# Reshaping a minibinder against an IrrE-like domain

A histidine sat in the middle of the site, on a helix that also carried arginine and aspartate side chains. Nearby lay a patch of valine and leucines and a second helix bearing isoleucines. This surface belonged to an IrrE N-terminal-like domain-containing protein, the target of a 65-residue helical minibinder. All structures and binding effects described here were predicted by computation, not measured in a laboratory.

Target sequence: MDATTMPLANINKIKHDFPDLNFEKGETFSWDPNSRTIYYEKLSSKQDLAQLLHEIAHAKLDHKNYQRDIQLIDIERSAWEYAINDLAPKYSLKLKMDDSAIQEFLDSYRDWLHKRSLCPQCDAVGLQKDNATYRCLSCSTEWRVNQAKSCQLKRYQIK

Starting binder: DKLSRILKEAYKDVKLLVKSGNEDDETIEEYIEQLAWDAKKRYGLSYEEENKLIVLLKELFPELR

A model of the two together, with the target as the first chain:
Amino acid sequence: MDATTMPLANINKIKHDFPDLNFEKGETFSWDPNSRTIYYEKLSSKQDLAQLLHEIAHAKLDHKNYQRDIQLIDIERSAWEYAINDLAPKYSLKLKMDDSAIQEFLDSYRDWLHKRSLCPQCDAVGLQKDNATYRCLSCSTEWRVNQAKSCQLKRYQIK
Amino acid sequence: DKLSRILKEAYKDVKLLVKSGNEDDETIEEYIEQLAWDAKKRYGLSYEEENKLIVLLKELFPELR
């Protein structure tokens, strides 16, 4: 069997290593701060394990709500730093912040947040008014954005 | 040069925001970072050029410190 199809650790060992954390099987790897639950899918590769450790990092750092889009990037970067420095070595997994997979992950958030900030009328970068609303400084258009990164981006012009 | 022109345009946007007096320093710094990422995407800047743009913009607004 090649190494990419064999899990480095099974989910039961990880649950045993973090008895204070809640884990539930889901459709993706994610952290829900409201239920304080880590969702996981089958661990099939080193990348899957890295992603699970990233979600555990959110739990260990007690990541909660954010009010500004740019705060999300810092939250995600901090979770990778914790996963790299404090979690991955325990599973003999070598991760670096400059790994292309990690940088692509972070850039996907930057791209998503950037698209949320572009004025639907004039394409200029807007200013965030609250957690779901932007205003264009050039043309005064205001718009609301949907919240979920995993959904198609929608911008709803208000004025 | 290319980066100079980008900096001049971003400076105008940030200056208007600062002069309005309506936003706190954290918000203005976040806006600077969004402008730099936008410039990277629009003009094909490297990460190094993006970071340089952020540093230069912050230096032009010492009141944000």

The binder's second helix made most of the initial contacts. Each step mutated the binder and was compared with the parent sequence, the best design up to that point.

## Step 1: K41N + R42K + E50V

K41N + R42K + E50V reduced predicted binding. Binder Lys41, Arg42 and Glu50 had formed salt bridges with target Asp111, Asp123 and Arg110, respectively. Asn41 instead hydrogen-bonded to target His114, Lys42 only grazed Asp123, and Val50 made no lasting contact. The lost charge pairing probably explained the decline, and the parent stayed.

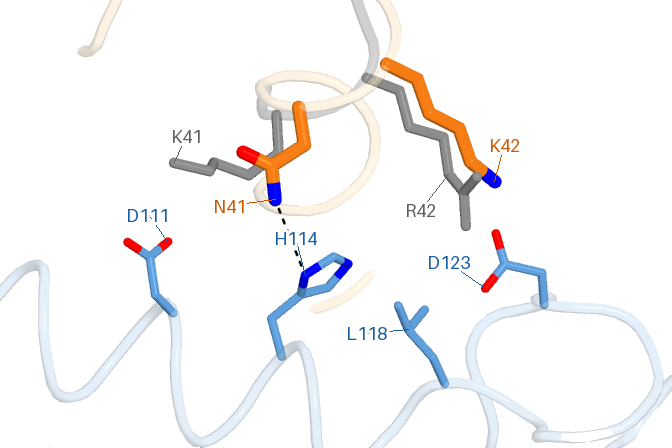
K41N + R42K near target Asp111, His114 and Asp123, with old side chains gray, new ones orange and target residues blue. Throughout, dashed lines are the polar contacts of just the one model drawn; a bond that most other predictions lack is treated as absent in the text.

## Step 2: Y31P + W37F + E50D

Y31P + W37F + E50D caused a large predicted loss, leaving no reliable model of the complex. Binder Tyr31 had covered target Val125, Leu127 and Leu137, while Trp37 lay against Asp107, Arg110 and His114. Proline may have disrupted the second helix, and the other replacements shortened contacting side chains.

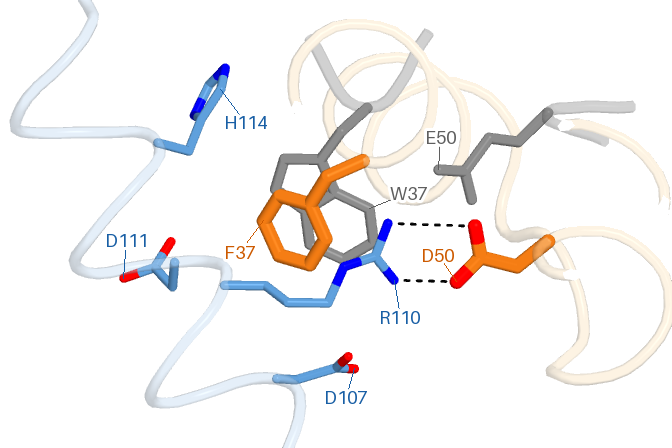
W37F + E50D beside target Asp107, Arg110 and His114.

## Step 3: W37E

W37E alone scored far below the parent in silico, and no dependable binding geometry emerged. Glutamate removed a broad aromatic surface and brought negative charge toward target Asp107 and Asp111. Either effect could have been responsible.

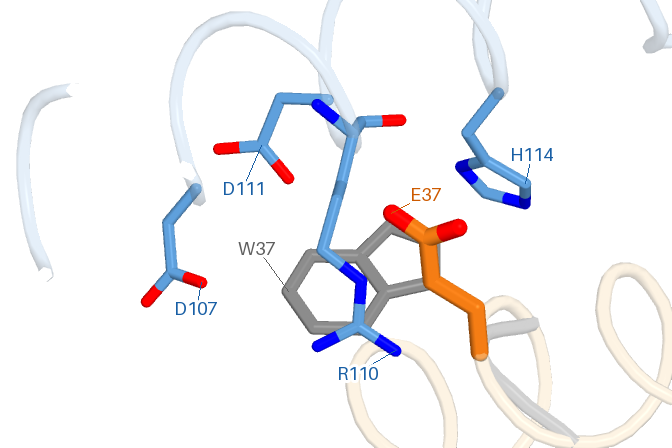
W37E laid onto the parent's pose, near target Asp107, Arg110, Asp111 and His114.

## Step 4: E23A + Y31F + R42M + E50I

With E23A + Y31F + R42M + E50I, the modelled interaction became much weaker. The binder's placement was uncertain, but the mutations removed the charged partners of target Arg135, Asp123 and Arg110, along with binder Tyr31's hydroxyl. Their separate costs were unknown.

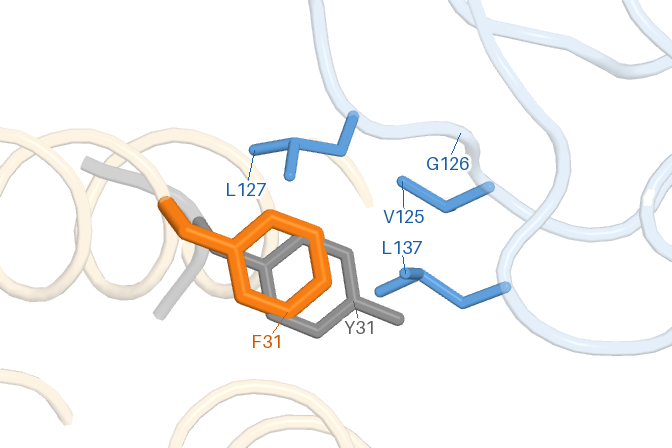
Y31F beside target Val125, Leu127 and Leu137.

## Step 5: E30D + Y31F + K41P + R42Y

E30D + Y31F + K41P + R42Y sharply reduced predicted binding and yielded no trustworthy complex. Binder Glu30, which had paired with target Arg68, was shortened, and the charges facing target Asp111 and Asp123 disappeared. Proline, lacking a backbone NH, may also have destabilized the helix.

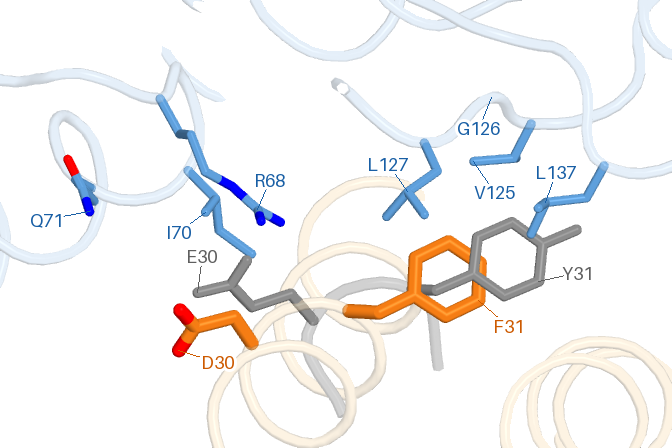
Y31F + E30D near target Arg68, Ile70, Val125 and Leu127.

## Step 6: E26V + E30N + D38E

E26V + E30N + D38E brought a large predicted loss. Binder Val26, like the glutamate before it, found no steady partner. Asn30 retained contact with target Ile70 but lost the Arg68 salt bridge. Glu38 still hydrogen-bonded to target His114 but left Val125. The binder shifted, also pulling its Tyr31 off Val125, perhaps to accommodate the longer side chain at 38.

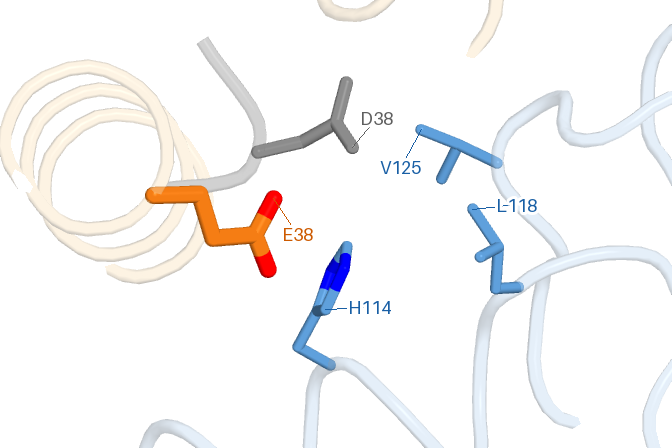
D38E beside target His114, Leu118 and Val125.

## Step 7: L17W + Q34F + L35F

L17W + Q34F + L35F underperformed in silico. Binder Trp17 spread beyond target Leu127 to Val125, Gly126 and Leu137. Phe34 replaced a glutamine's glancing contacts with packing against target Ile70, His114 and Val125, while Phe35 stayed on Val125. The combined bulk may have caused the accompanying shift, which broke polar links to target Arg68 and Arg135.

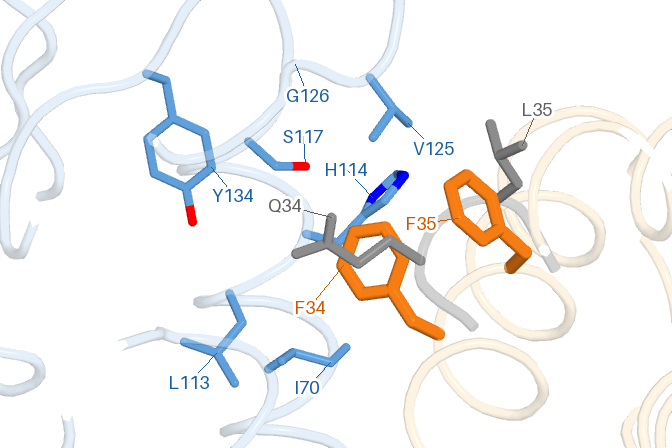
Q34F + L35F near target Ile70, His114 and Val125.

## Step 8: Y31F + L35I + D38F + R42Y

Y31F + L35I + D38F + R42Y left predicted binding essentially unchanged, so the parent was retained. Binder positions 31, 35 and 38 withdrew from target Val125, and Tyr42 lost Asp123. Phe38 traded its predecessor's hydrogen bond for packing on target Leu113 and His114. As the binder moved, its Trp37 settled against target Ile70, Ile73 and Asp74. This new packing plausibly offset the losses.

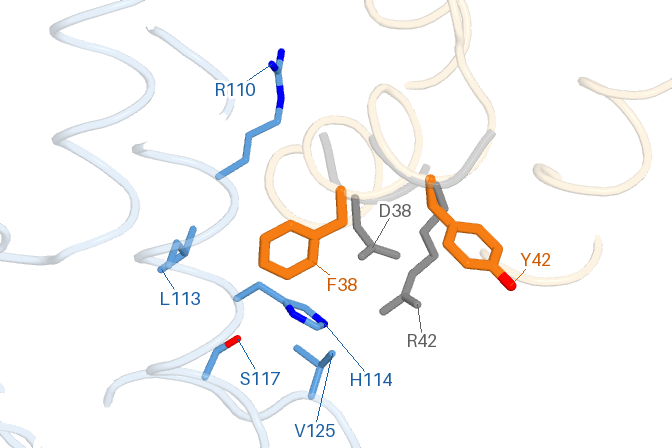
D38F + R42Y near target Leu113, His114 and Val125, with the old binder laid onto the new pose.

## Step 9: E23K

E23K improved predicted binding and became the parent sequence. In a binder loop, Glu23 had touched target Leu127 and paired with Arg135; lysine merely brushed Leu127. Binder Glu26 gained a salt bridge to target Arg68, although Thr27 lost its hydrogen bond there and Tyr31 left Leu127. These exchanges did not clearly explain the gain.

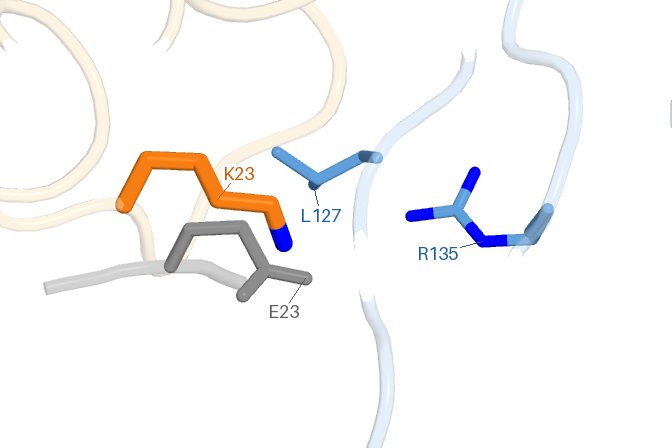
E23K beside target Leu127 and Arg135.

## Step 10: K23L + Y31Q + E33D + Y47I

K23L + Y31Q + E33D + Y47I scored far below the new parent in silico. Binder Gln31 abandoned target Val125 and Leu137 for Ile70, Ile47 lost the tyrosine's hydrogen bond to Asp107, and Leu23 and Asp33 made little or no contact. The displaced binder also lost its salt bridges to target Arg68 and brought its Glu30 near target Asp74, a likely repulsion.

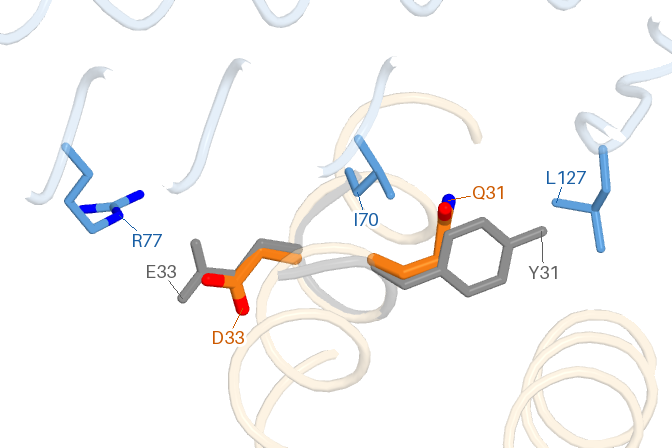
Y31Q + E33D near target Ile70, Arg77 and Leu127, with the old binder laid onto the new pose.

## Step 11: L17I + D25E + Q34R + D38H

A large predicted loss followed L17I + D25E + Q34R + D38H. Binder Ile17 and His38 preserved their predecessors' contacts, and Glu25 reached target Arg68. Arg34 exchanged packing on target Leu113 for hydrogen bonds to Ser117 and the Gly126 backbone. Burying its charge may have been costly, and binder Glu26 lost its Arg68 salt bridge, but the contacts only partly explained the drop.

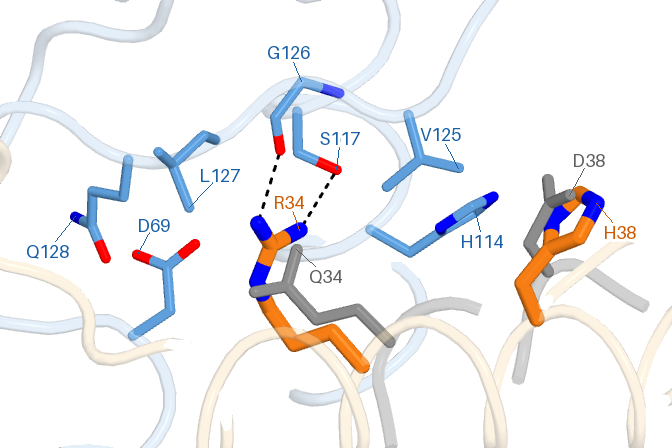
Q34R + D38H near target His114, Ser117 and Gly126.

## Step 12: E26V + E30N + E33Y + Q34F

E26V + E30N + E33Y + Q34F produced a predicted gain and was carried forward. Binder Val26 and Asn30 gave up salt bridges to target Arg68 but rested against it. Asn30 also hydrogen-bonded to target Gln128 and the backbone of Asp69 and Ile70, a role suited to a short amide. Previously almost out of contact, position 33 now covered target Ile70 and Ile73 and hydrogen-bonded to Arg110. Phe34 extended its position's packing from target Leu113 to Asp69, Ile73 and His114.

The rings probably helped by covering nonpolar surface, although no mutation was isolated. E26V, E30N and Q34F had all appeared in predicted losses, suggesting that their value depended on their neighbours.

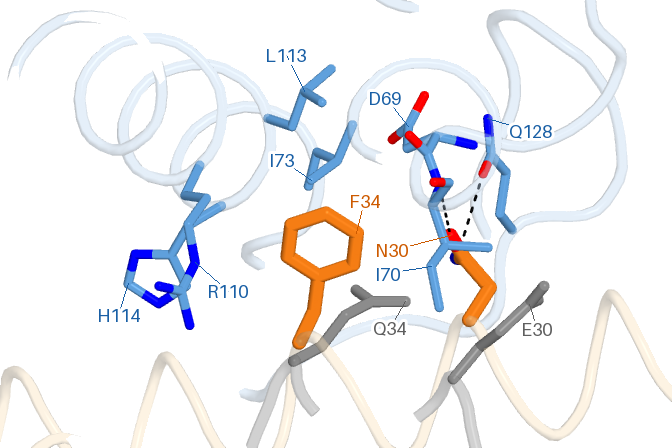
Q34F + E30N among target Asp69, Ile70, Ile73, Leu113 and Gln128.

## Step 13: E29I + D38K + Y47D + E50D

E29I + D38K + Y47D + E50D greatly weakened the modelled interaction, and the binder could not be placed reliably. Lys38 reversed the charge beside target His114, while Asp47 replaced a hydrogen-bond donor to target Asp107 with a like charge. Both were plausible liabilities, though the residues facing target Ile70 and Arg110 changed too.

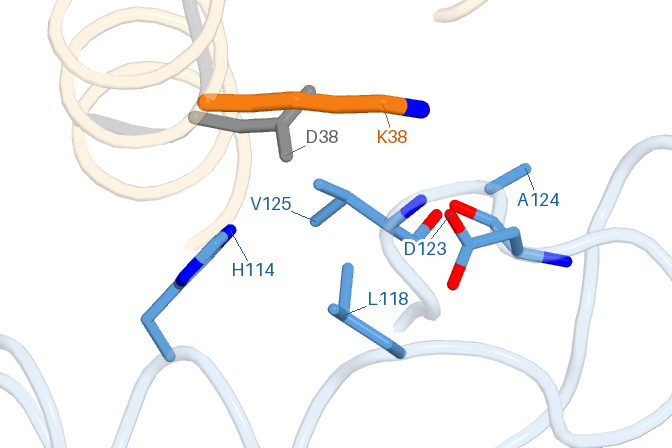
D38K laid onto the parent's pose, near target His114, Asp123 and Val125.

## Step 14: L16I + V26L + N30Q

L16I + V26L + N30Q reduced predicted binding. Binder Ile16 lost touch with target Leu137, while Leu26 added contact with Ile70. Gln30 kept the asparagine's hydrogen bonds and reached target Tyr134, but no longer lay against Arg68. These modest changes offered no clear cause.

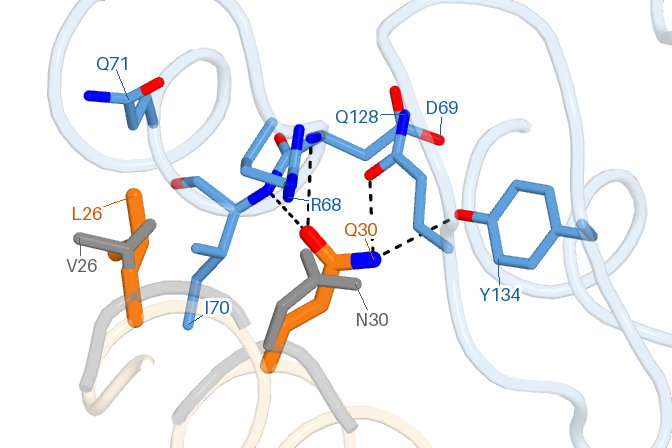
N30Q + V26L near target Arg68, Asp69, Ile70 and Gln128.

## Step 15: L17F

L17F by itself gave a large predicted loss. On the binder's first helix, leucine had contacted target Leu127 and Leu137; phenylalanine kept only Leu127. Binder Thr27 also lost its contacts with target Arg68 and Leu127. The rigid ring apparently fitted poorly, disturbing nearby packing.

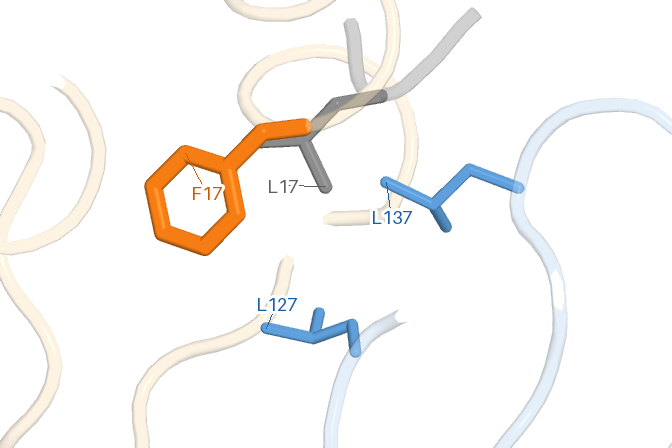
L17F beside target Leu127 and Leu137.

## Step 16: L16N + N22E + E29A

L16N + N22E + E29A outperformed the parent in silico and replaced it. Binder Asn16 remained against target Leu137, Glu22 came lightly into contact with Leu127, and Ala29 largely withdrew from Ile70. Binder Tyr33 lost its hydrogen bond to target Arg110. The contacts did not account for the gain, though alanine may have stabilized the helix.

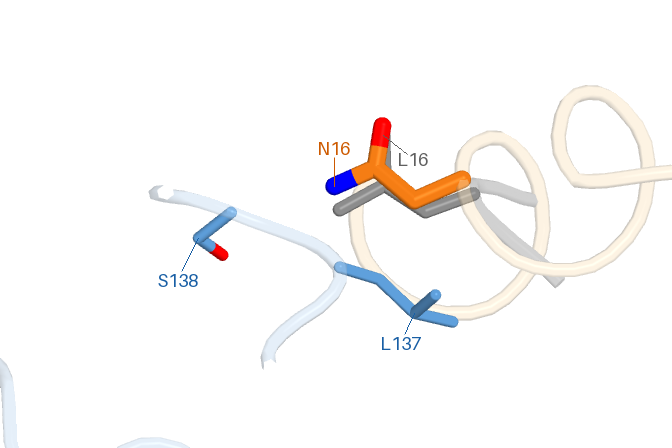
L16N beside target Leu137 and Ser138.

## Step 17: V26E + Y33E + F34Q + D38N

V26E + Y33E + F34Q + D38N weakened the modelled interaction. Binder Glu26 hydrogen-bonded to target Gln71 but left Arg68, Glu33 retained only Ile70, and Gln34 merely skimmed the surface that phenylalanine had covered. Asn38 preserved the aspartate's contacts. Lost aromatic packing probably outweighed a restored salt bridge between binder Glu50 and target Arg110.

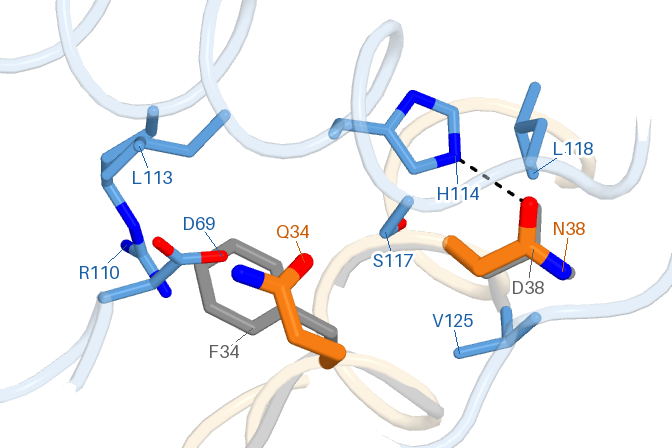
F34Q + D38N near target Asp69, Leu113, His114 and Val125.

## What the predictions favor

The best design came from step 16 and carried L16N + N22E + E23K + E26V + E29A + E30N + E33Y + Q34F. Its interface was confidently modelled, and its predicted binding was far better than the starting binder's.

Final binder: DKLSRILKEAYKDVKNLVKSGEKDDVTIANYIYFLAWDAKKRYGLSYEEENKLIVLLKELFPELR

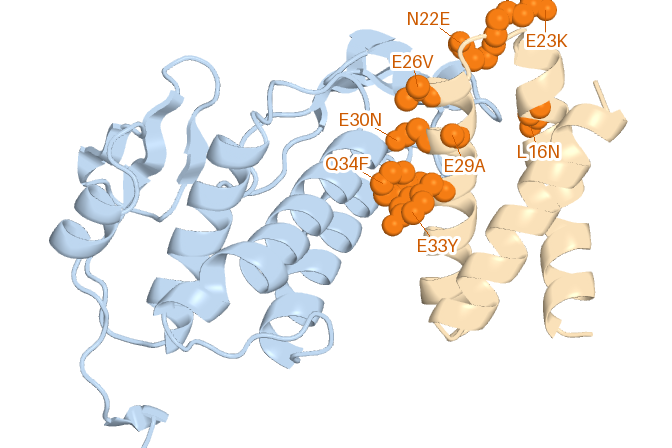
The final complex, with the target pale blue, the binder pale orange and side chains that differ from the start as orange spheres.

The predictions favored an aromatic face on the binder's second helix: Tyr31 over target Val125, Leu127 and Leu137, Tyr33 and Phe34 around Ile70, Ile73 and Leu113, and Trp37 against Arg110 and His114. Smaller nonpolar residues bordered it, with binder Leu17 on target Leu137, Val26 on Arg68 and Leu35 on Val125.

Polar groups completed the modelled fit. Binder Asn30 bonded to the target backbone at Asp69 and Ile70, Thr27 to Arg68, Asp38 to His114 and Tyr47 to Asp107. Positive side chains at binder 41 and 42 complemented target Asp111 and Asp123, although step 8 suggested that a different pose could do without Asp38 and Arg42.

Single mutations gave the clearest guidance from the predictions: prefer lysine to glutamate at binder position 23, and avoid glutamate at 37 and phenylalanine at 17. Combined mutations argued more tentatively against proline in the second helix, stripping several salt bridges at once, and replacing the aromatic face with polar side chains.